The binding site on this target, a secretion protein from Mycobacteriaceae, posed a problem of mixed chemistry. Small hydrophobic patches lay among acidic side chains, histidines and polar loops, so a nanobody had to cover nonpolar surface while finding partners for the polar groups it shielded from water.

Target sequence: MLSEINATRAASGCGPVAPNPQLTASAARHANDMLRSGVQAHTGSDGSSVVQRVTDAGYTSFEDLGEIVFWANGPGGSPAAAVNWWMNSPGHRAVITDCGMTDAGFSAVRSGSMLTVAGDFAKR

Starting nanobody (VHH), numbered sequentially rather than by an antibody scheme: QLQLVESGGGLVQAGGSLRLSCTASGSAYSMGWFRQGPGKEREFVAVINVRSGTTYYVDSVKGRFTISRDNAKNTLYLQMNSLKSEDTAVYYCAASLGEGAIKFYWGKGTRVTVSS

In silico complex, binder last:
């Protein structure tokens, strides 16, 4: 996922985002929450925002944040499908190609035919 | 494109209060406040989810600042009480659109100066 995201960023004239374990943990928390709850949203089932999840993971010094999510049930769901969907969605593409972002973390999780993906972006 | 206009900044003595306002030109998914102190990077202050009303604050302002929103006026507020010199900053309104992606859009900022 990260290499595809950074290829898209480079094509848009942006520098790469660096992988960050705290943003990856934040993304994993939310991807698993969506998988468990069955609700695709940026608000967690506990009421948490991306800001809260990122700071709860220990990423506390940032100038900007972004989040993208994906949910699919069935054989068409994959990390590659998520990236393709995001690139063809203006709102999601705007997050990916925000050249001010310096760090990111991604998590894709599956249970049965259900796939959920979250990606958290930050400007340090 | 969402437009955000902050107001309510000014000079205040330590221990005093100010109320910041931010008017948005369109619908938002979440809204919040960030601030940038002299010689510092911009930092998170508070956020509210427009639908749920759920709030979250940076630890340094908990119990002193209250974020709220007037849905009818499409206006975000930050009530700042018990102000300290370290609260001196330019305060930026931030808002995100869409339910599938979070990307913050920024206002011009309003200056708050807390004198000792």
């Amino acid at each position: 996922m990260l290499s595809e995201i950074n290829a898209t960023r480079a094509a848009s004239g942006c520098g790469p985002v660096a992988p960050n374990p705290q943003l990856t943990a934040s993304a994993a928390r939310h991807a698993n929450d969506m998988l468990r709850s069955g609700v695709q949203a940026h608000t967690g089932s506990d009421g948490s925002s991306v800001v809260q999840r990122v700071t709860d993971a220990g990423y506390t010094s940032f100038e900007d944040l972004g989040e993208i999510v994906f949910w699919a049930n069935g054989p068409g769901g994959s990390p590659a499908a998520a990236v393709n969907w995001w690139m063809n969605s203006p709102g999601h593409r705007a997050v990916i190609t925000d050249c001010g972002m310096t760090d990111a973390g991604f998590s894709a999780v599956r249970s049965g035919s259900m796939l959920t993906v979250a990606g958290d972006f930050a400007k340090r | 494109q969402l437009q955000l206009v902050e107001s309510g900044g000014g000079l205040v003595q330590a221990g005093g209060s100010l109320r910041l306002s931010c008017t948005a030109s369109g619908s938002a998914y979440s809204m919040g406040w960030f601030r940038q102190g002299p010689g510092k990077e911009r930092e998170f202050v508070a956020v509210i989810n427009v639908r749920s009303g759920t709030t979250y604050y940076v630890d340094s302002v908990k119990g002193r600042f209250t974020i709220s929103r007037d849905n009818a006026k499409n206006t975000l507020y930050l009530q700042m009480n018990s102000l300290k010199s370290e609260d001196t900053a330019v305060y930026y309104c931030a808002a995100s659109l869409g339910e599938g992606a979070i990307k913050f859009y920024w206002g011009k900022g309003t200056r708050v100066t807390v004198s000792s």

All structures and outcomes here came from computational prediction, and none was confirmed by experiment. Each variant was built on the best design at that point, called the template, and compared with it.

## Variant 1: A101S+I102Y+K103Y

These replacements fell in the binder's CDR3 loop. Ala101 rested on target His92 and hydrogen-bonded through its backbone to His42. Ile102 lay against target His42 and Glu67, pairing backbones with the latter, while Lys103 touched target Ala94 and formed a salt bridge with Asp98.

The variant underperformed the template badly in silico. It could not be placed reliably on the target. Adjacent tyrosines may have crowded the loop, and the charge facing target Asp98 was gone, but the effects could not be separated.

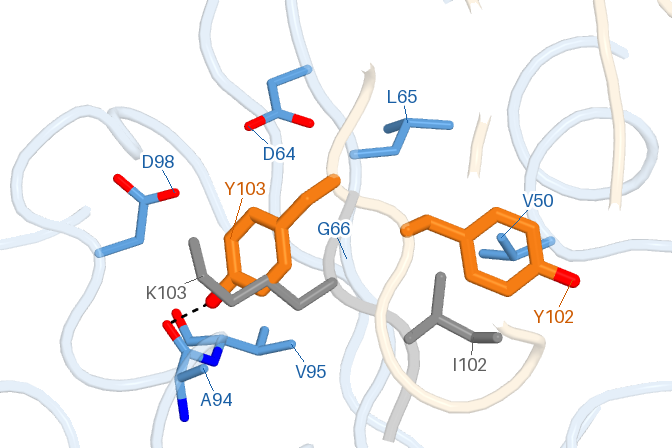
I102Y+K103Y near target Leu65, Ala94 and Asp98, with old side chains in gray, new ones in orange and target residues in blue. Dashes in these pictures mark polar contacts in a single prediction; the description keeps to bonds found in a majority of the models.

## Variant 2: Y29L+V47A+Y56T+A101L

In CDR1, Tyr29 leaned on target His42 and hydrogen-bonded to the His42–Thr43 loop. Binder Val47 and Tyr56 both touched target Val51, with Tyr56 also reaching target Gln52 and Thr55. Ala101 met target His42 and His92.

This combination underperformed in silico. The binder shifted: Leu29 had no lasting contact, Ala47 only grazed target Val51, Thr56 retained just Gln52, and Leu101 moved onto target Ala94 and Val95. Smaller side chains probably covered the Val51 helix less well, though the larger residue at 101 could also have displaced the binder.

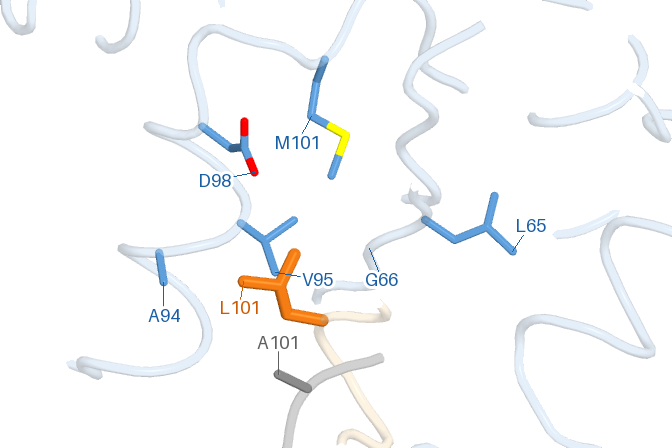
A101L near target Ala94, Val95 and Asp98, with the old binder laid onto the new pose.

## Variant 3: Y29K+N49Y+I102W

Binder Tyr29 and Asn49 each hydrogen-bonded to target Thr43, and Ile102 fitted against target His42 and Glu67. With all three replaced, the design underperformed in silico by a wide margin. No dependable binding arrangement emerged. Tryptophan may have been too large to preserve the backbone pairing at 102, although it was not tested alone.

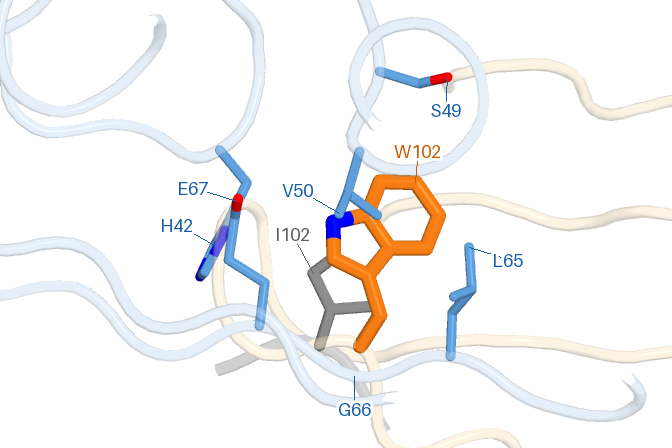
I102W near target His42, Val50 and Glu67, with the variant laid onto the earlier design's pose.

## Variant 4: Y29L

This replacement removed the binder ring that lay on target His42, along with its hydrogen bonds to His42 and Thr43. The variant performed on a par with the template in silico and was not adopted. Leu29 still touched His42, suggesting that the tyrosine's hydrogen bonds added little and that Y29L by itself did not explain variant 2.

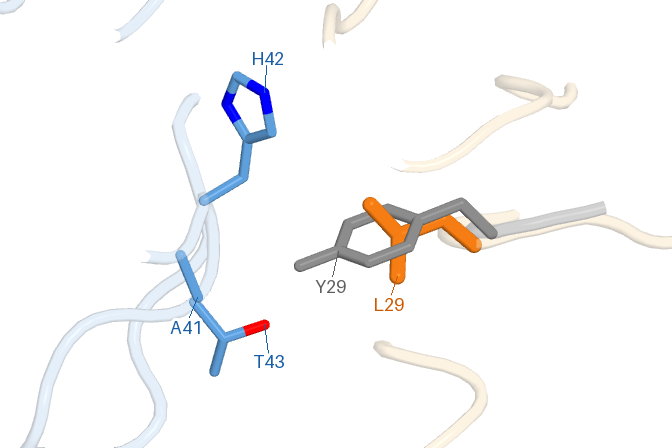
Y29L beside target Ala41, His42 and Thr43.

## Variant 5: T54D

Thr54, in the binder's CDR2, sat against target Gly47. With aspartate there, the design severely underperformed in silico, and its position on the target became uncertain. Gly47 follows Asp46 in the target loop, so the new carboxylate may have met repulsion while also losing water with no positive partner to compensate.

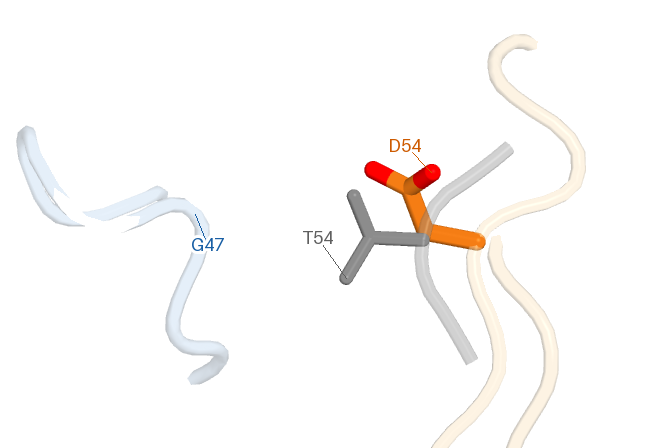
T54D beside target Gly47.

## Variant 6: Y56T+A101F+F104R

Binder Tyr56 lay along target Val51, Gln52 and Thr55, Ala101 met target His42 and His92, and Phe104 covered target Val51 and Leu65. In silico, the variant greatly underperformed the template. It yielded no trustworthy complex. Placing a charged arginine on a nonpolar patch was one plausible cause, and added bulk at 101 another.

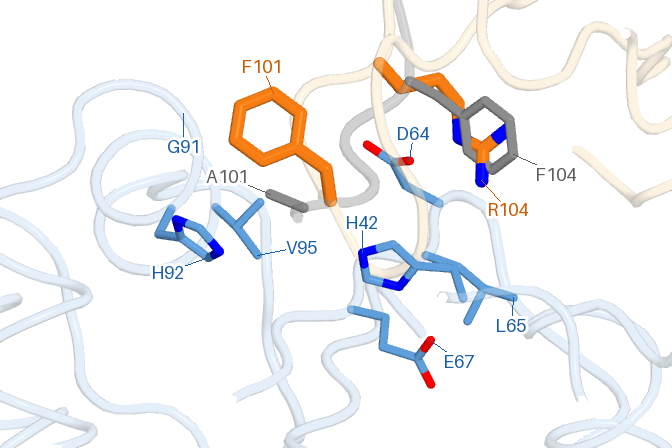
A101F+F104R near target His42, Leu65 and His92, with the variant laid onto the earlier design's pose.

## Variant 7: K103R

Binder Lys103 touched target Ala94 and paired with Asp98. Arginine carried the same charge, yet underperformed in silico. The salt bridge survived but the Ala94 contact did not, and new hydrogen bonds from binder Ser52 and Tyr56 to target Gly47 and Asp56 did not compensate. Lysine's slimmer tip perhaps suited this spot better than a broad guanidinium group.

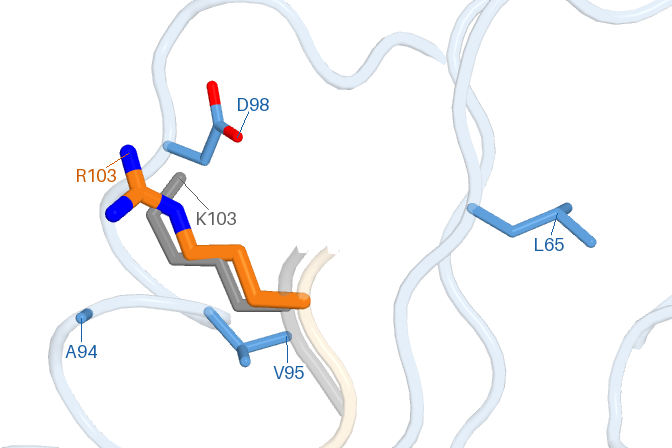
K103R near target Ala94, Val95 and Asp98.

## Variant 8: G100E

Gly100 in CDR3 had only its backbone to offer, hydrogen-bonding to target His42 and His92. The glutamate variant outperformed the template in silico and took its place.

Glu100 kept those backbone bonds, lay against target His92, and added hydrogen bonds to Ser89 and the backbone of Gly91. These target residues sat at the start of a helix, where exposed backbone NH groups commonly welcome a carboxylate. That likely explained why an acid was useful here despite the acidic groups elsewhere on the site.

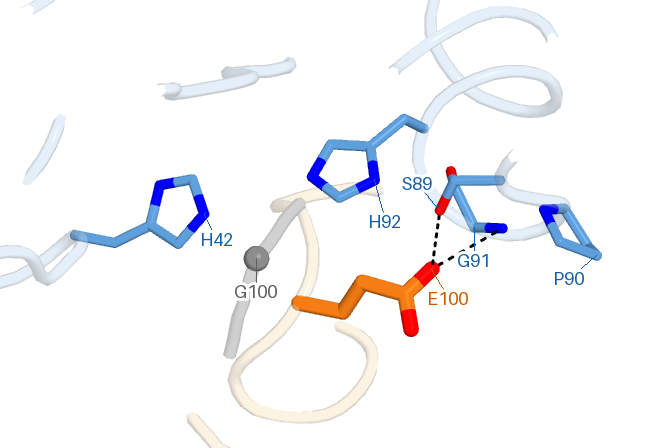
G100E near target His42, Ser89, Gly91 and His92.

## Variant 9: Y56L+E99R+E100N+F104R

In the new template, Tyr56 covered target Val51, Gln52 and Thr55, and the Glu99 backbone bonded to target His42. Glu100 engaged target His42, Ser89, Gly91 and His92, while Phe104 rested on target Val51 and Leu65.

Together these replacements underperformed drastically in silico. The complex was too uncertain to interpret. Losing the carboxylate at 100 and again placing arginine at 104 were both reasonable suspects.

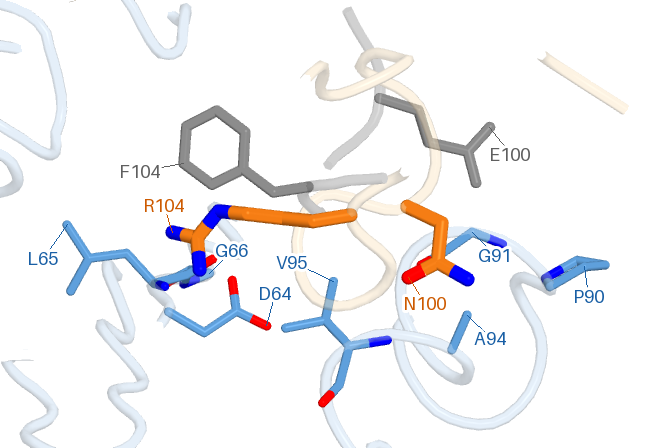
E100N+F104R near target Leu65, Pro90 and Gly91, with the variant laid onto the earlier design's pose.

## Variant 10: I102L

Binder Ile102 now touched target Val50 as well as His42 and Glu67, and still paired with the Glu67 backbone. Its isomer leucine underperformed heavily in silico, leaving no credible placement of the binder. Isoleucine branches at the beta carbon and favors an extended backbone, so it may have supplied both the shape and the conformation needed against the target strand. Its loss could also have been enough to account for variants 1 and 3.

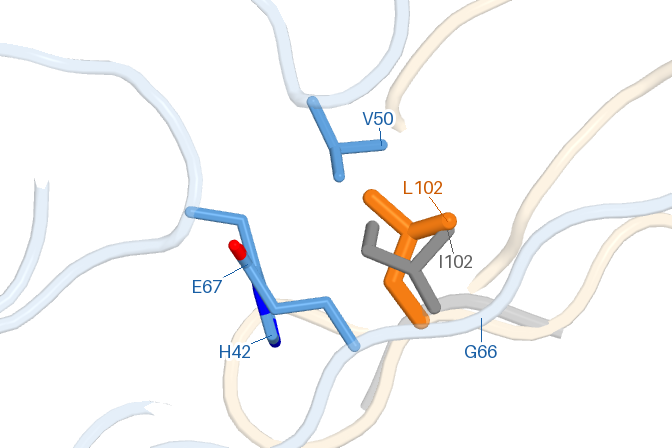
I102L among target His42, Val50, Gly66 and Glu67.

## Variant 11: Y29F+N49L+Y56V+F104M

Binder Tyr29 and Asn49 hydrogen-bonded to target Thr43, while the rings of Tyr56 and Phe104 both met target Val51. The variant underperformed in silico by a large amount, and no reliable interface was predicted. All the new residues were hydrophobic, so that property alone was evidently insufficient. The missing rings at 56 and 104 may have mattered most.

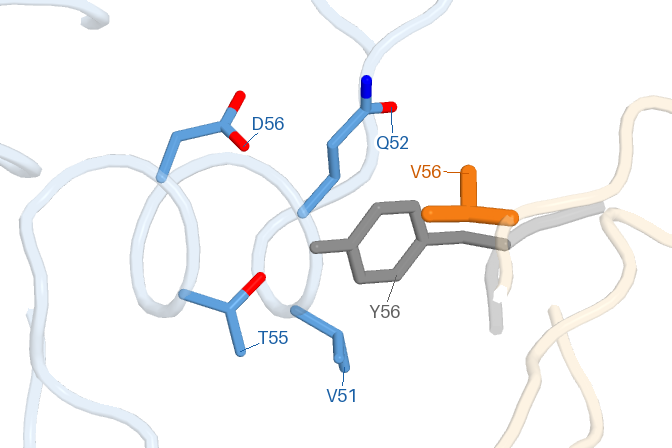
Y56V near target Val51, Gln52, Thr55 and Asp56.

## Variant 12: A28T+S96T+E99N

Binder Ala28 and Ser96 made no persistent contact with the target, and Glu99 reached target His42 through its backbone. This variant outperformed the template in silico, and all three replacements were carried forward.

Neither threonine engaged the target steadily, and Asn99 only brushed target Ala41 and His42. Binder Tyr56 regained a hydrogen bond to target Thr55, while Ile102 lost touch with target Val50. The contacts did not explain the gain, which might have come from reduced negative charge or altered loop shape.

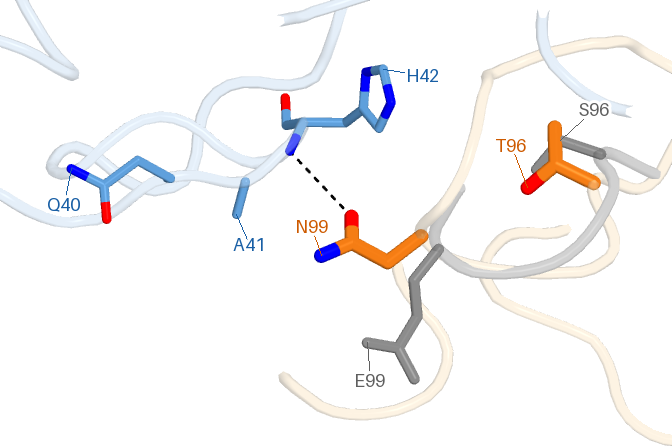
S96T+E99N with target Gln40, Ala41 and His42.

## Variant 13: Y29R+N99D+F104Y

The template's Tyr29 hydrogen-bonded to target Thr43, Asn99 skimmed target Ala41 and His42, and Phe104 covered target Val51 and Leu65. In silico the new design underperformed sharply.

Arg29 found no stable partner, but the Asp99 backbone bonded to target His42 and Tyr104 still covered the same patch. So modest a change in contacts left the size of the loss unexplained. Burying a hydroxyl at 104 or restoring an acid at 99 may have contributed.

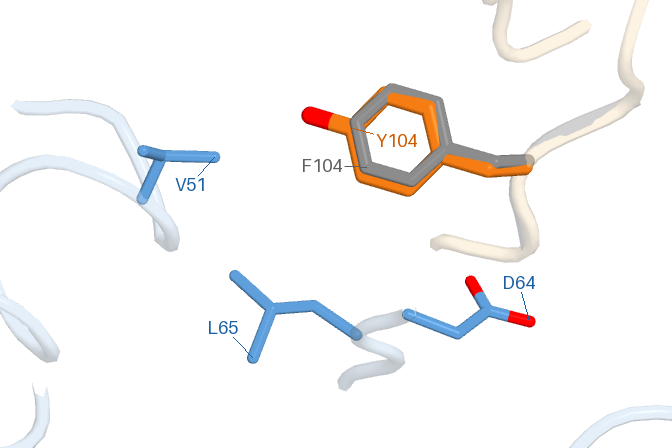
F104Y near target Val51, Asp64 and Leu65.

## Variant 14: F104I

Here the binder's Phe104, lying across target Val51 and Leu65, was replaced on its own. Isoleucine greatly underperformed phenylalanine in silico, and the binder had no well-defined position. A broad, flat ring probably bridged the target's helix and strand in a way that a shorter, branched side chain could not.

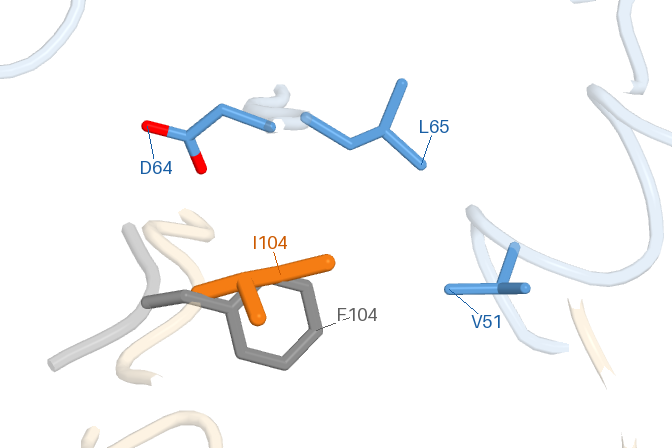
F104I near target Val51, Asp64 and Leu65.

## Variant 15: N49M+R51S+T54M+Y56F

These replacements lay in and around CDR2. Binder Asn49 hydrogen-bonded to target Thr43, Arg51 had no consistent contact, and Thr54 just reached target Gly47. Tyr56 lay on target Val51 and Gln52 and hydrogen-bonded to Thr55.

The set outperformed in silico and became the template. Met49 settled on target Ser49, Met54 on target Gly47, and Phe56 across target Val51, Gln52 and Thr55, while Ser51 remained unengaged. Closer nonpolar contact appeared to outweigh the lost hydrogen bonds, though no single replacement could be credited.

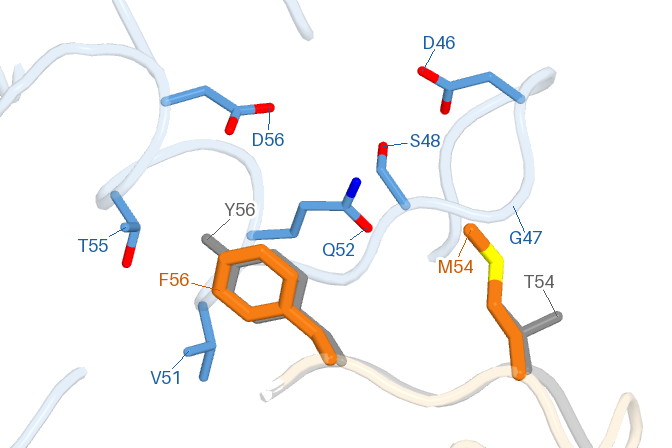
T54M+Y56F near target Gly47, Val51, Gln52 and Thr55.

## Variant 16: M54Y+F56Y+G98L+K103R

Binder Met54 touched target Gly47, Phe56 covered the target's Val51 helix, Gly98 had no regular partner, and Lys103 paired with target Asp98. The result underperformed the template in silico.

Tyr54 added a hydrogen bond to target Gln52, Leu98 reached target His42, and Arg103 formed salt bridges with target Asp64 and Asp98. Tyr56 bonded to target Asp56 but left Val51 and Thr55. The added polar contacts may not have repaid that lost coverage, and K103R had already been unfavorable alone.

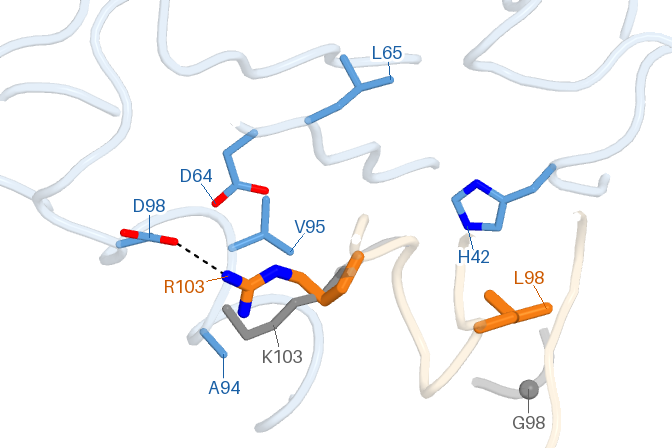
G98L+K103R near target His42, Asp64 and Asp98.

## Variant 17: F56I+E100K+I102L+F104L

Binder Phe56 and Phe104 shared target Val51, Glu100 bonded to target His42, Ser89 and Gly91, and Ile102 paired with target Glu67. This variant underperformed very markedly in silico and gave no convincing complex. I102L alone had done similar damage, and lysine was probably a poor match for the helix start that had accepted glutamate.

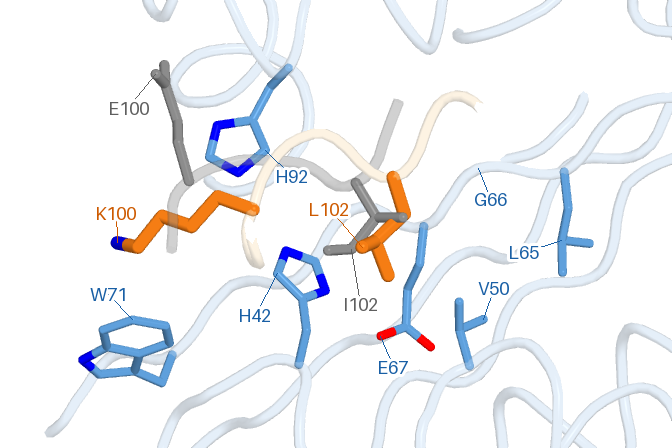
E100K+I102L near target His42, Val50, Glu67 and His92.

## Variant 18: F56Y+A101S+I102L+F104L

In the template, Phe56 lay along the target's Val51 helix and Ala101 touched target His92. Ile102 met target His42 and Glu67, and Phe104 covered target Val51 and Leu65. By a large margin, the variant underperformed in silico. Its placement was unresolved even with Glu100 retained, most likely because of the leucines at 102 and 104.

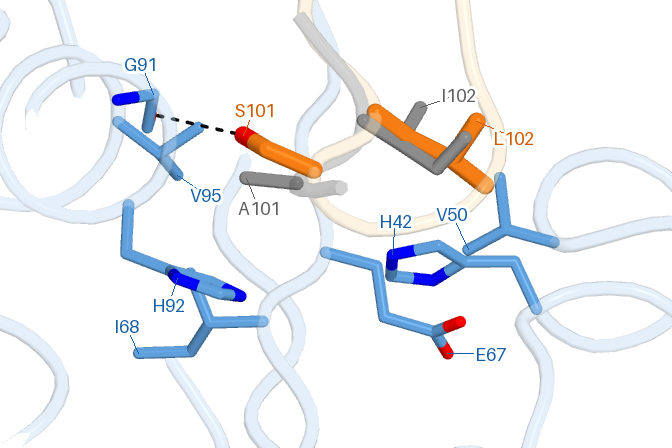
A101S+I102L near target His42, Glu67 and His92.

## The resulting design

Variant 15 was the best overall and far outperformed the starting nanobody in silico. It carried A28T+N49M+R51S+T54M+Y56F+S96T+E99N+G100E, and its interface was predicted with confidence.

Final sequence: QLQLVESGGGLVQAGGSLRLSCTASGSTYSMGWFRQGPGKEREFVAVIMVSSGMTFYVDSVKGRFTISRDNAKNTLYLQMNSLKSEDTAVYYCAATLGNEAIKFYWGKGTRVTVSS

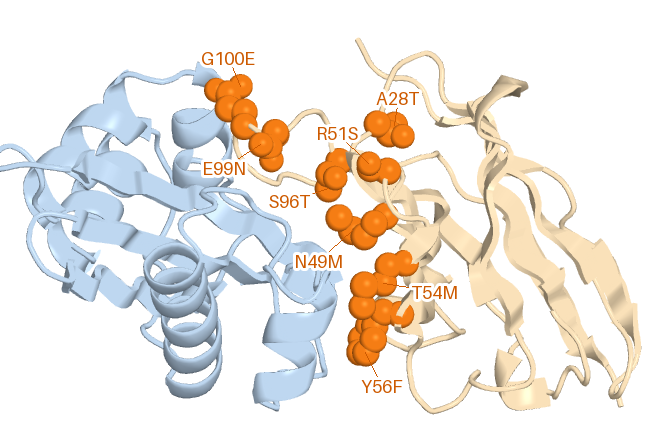
The whole final complex, with the target in pale blue, the binder in pale orange and side chains that differ from the start as orange spheres.

## What the target wanted

The predictions favored a closely fitted CDR3: glutamate at 100 facing target Ser89 and Gly91, isoleucine at 102 against the target strand at Glu67, lysine at 103 beside target Asp98, and phenylalanine at 104 over target Val51 and Leu65. Each preference was supported by a single replacement. Alanine at 101 also persisted, but was only ever changed alongside other residues.

Around CDR2, the predictions favored nonpolar coverage, with methionines at 49 and 54 and phenylalanine at 56, although these were adopted as a group. Position 29 tolerated leucine. The binder's framework residues Phe34, Glu41, Arg42, Phe44 and Trp106 contacted the target's Phe62–Asp64 stretch and were never varied, which left the like-charge pairing of binder Glu41 and target Glu63 untested.

The replacements to avoid were aspartate at 54, leucine at 102, arginine at 103 and loss of the ring at 104. At this site, predicted binding depended on side-chain shape closely enough that even conservative exchanges were costly, and extra hydrogen bonds or salt bridges did not guarantee a better design.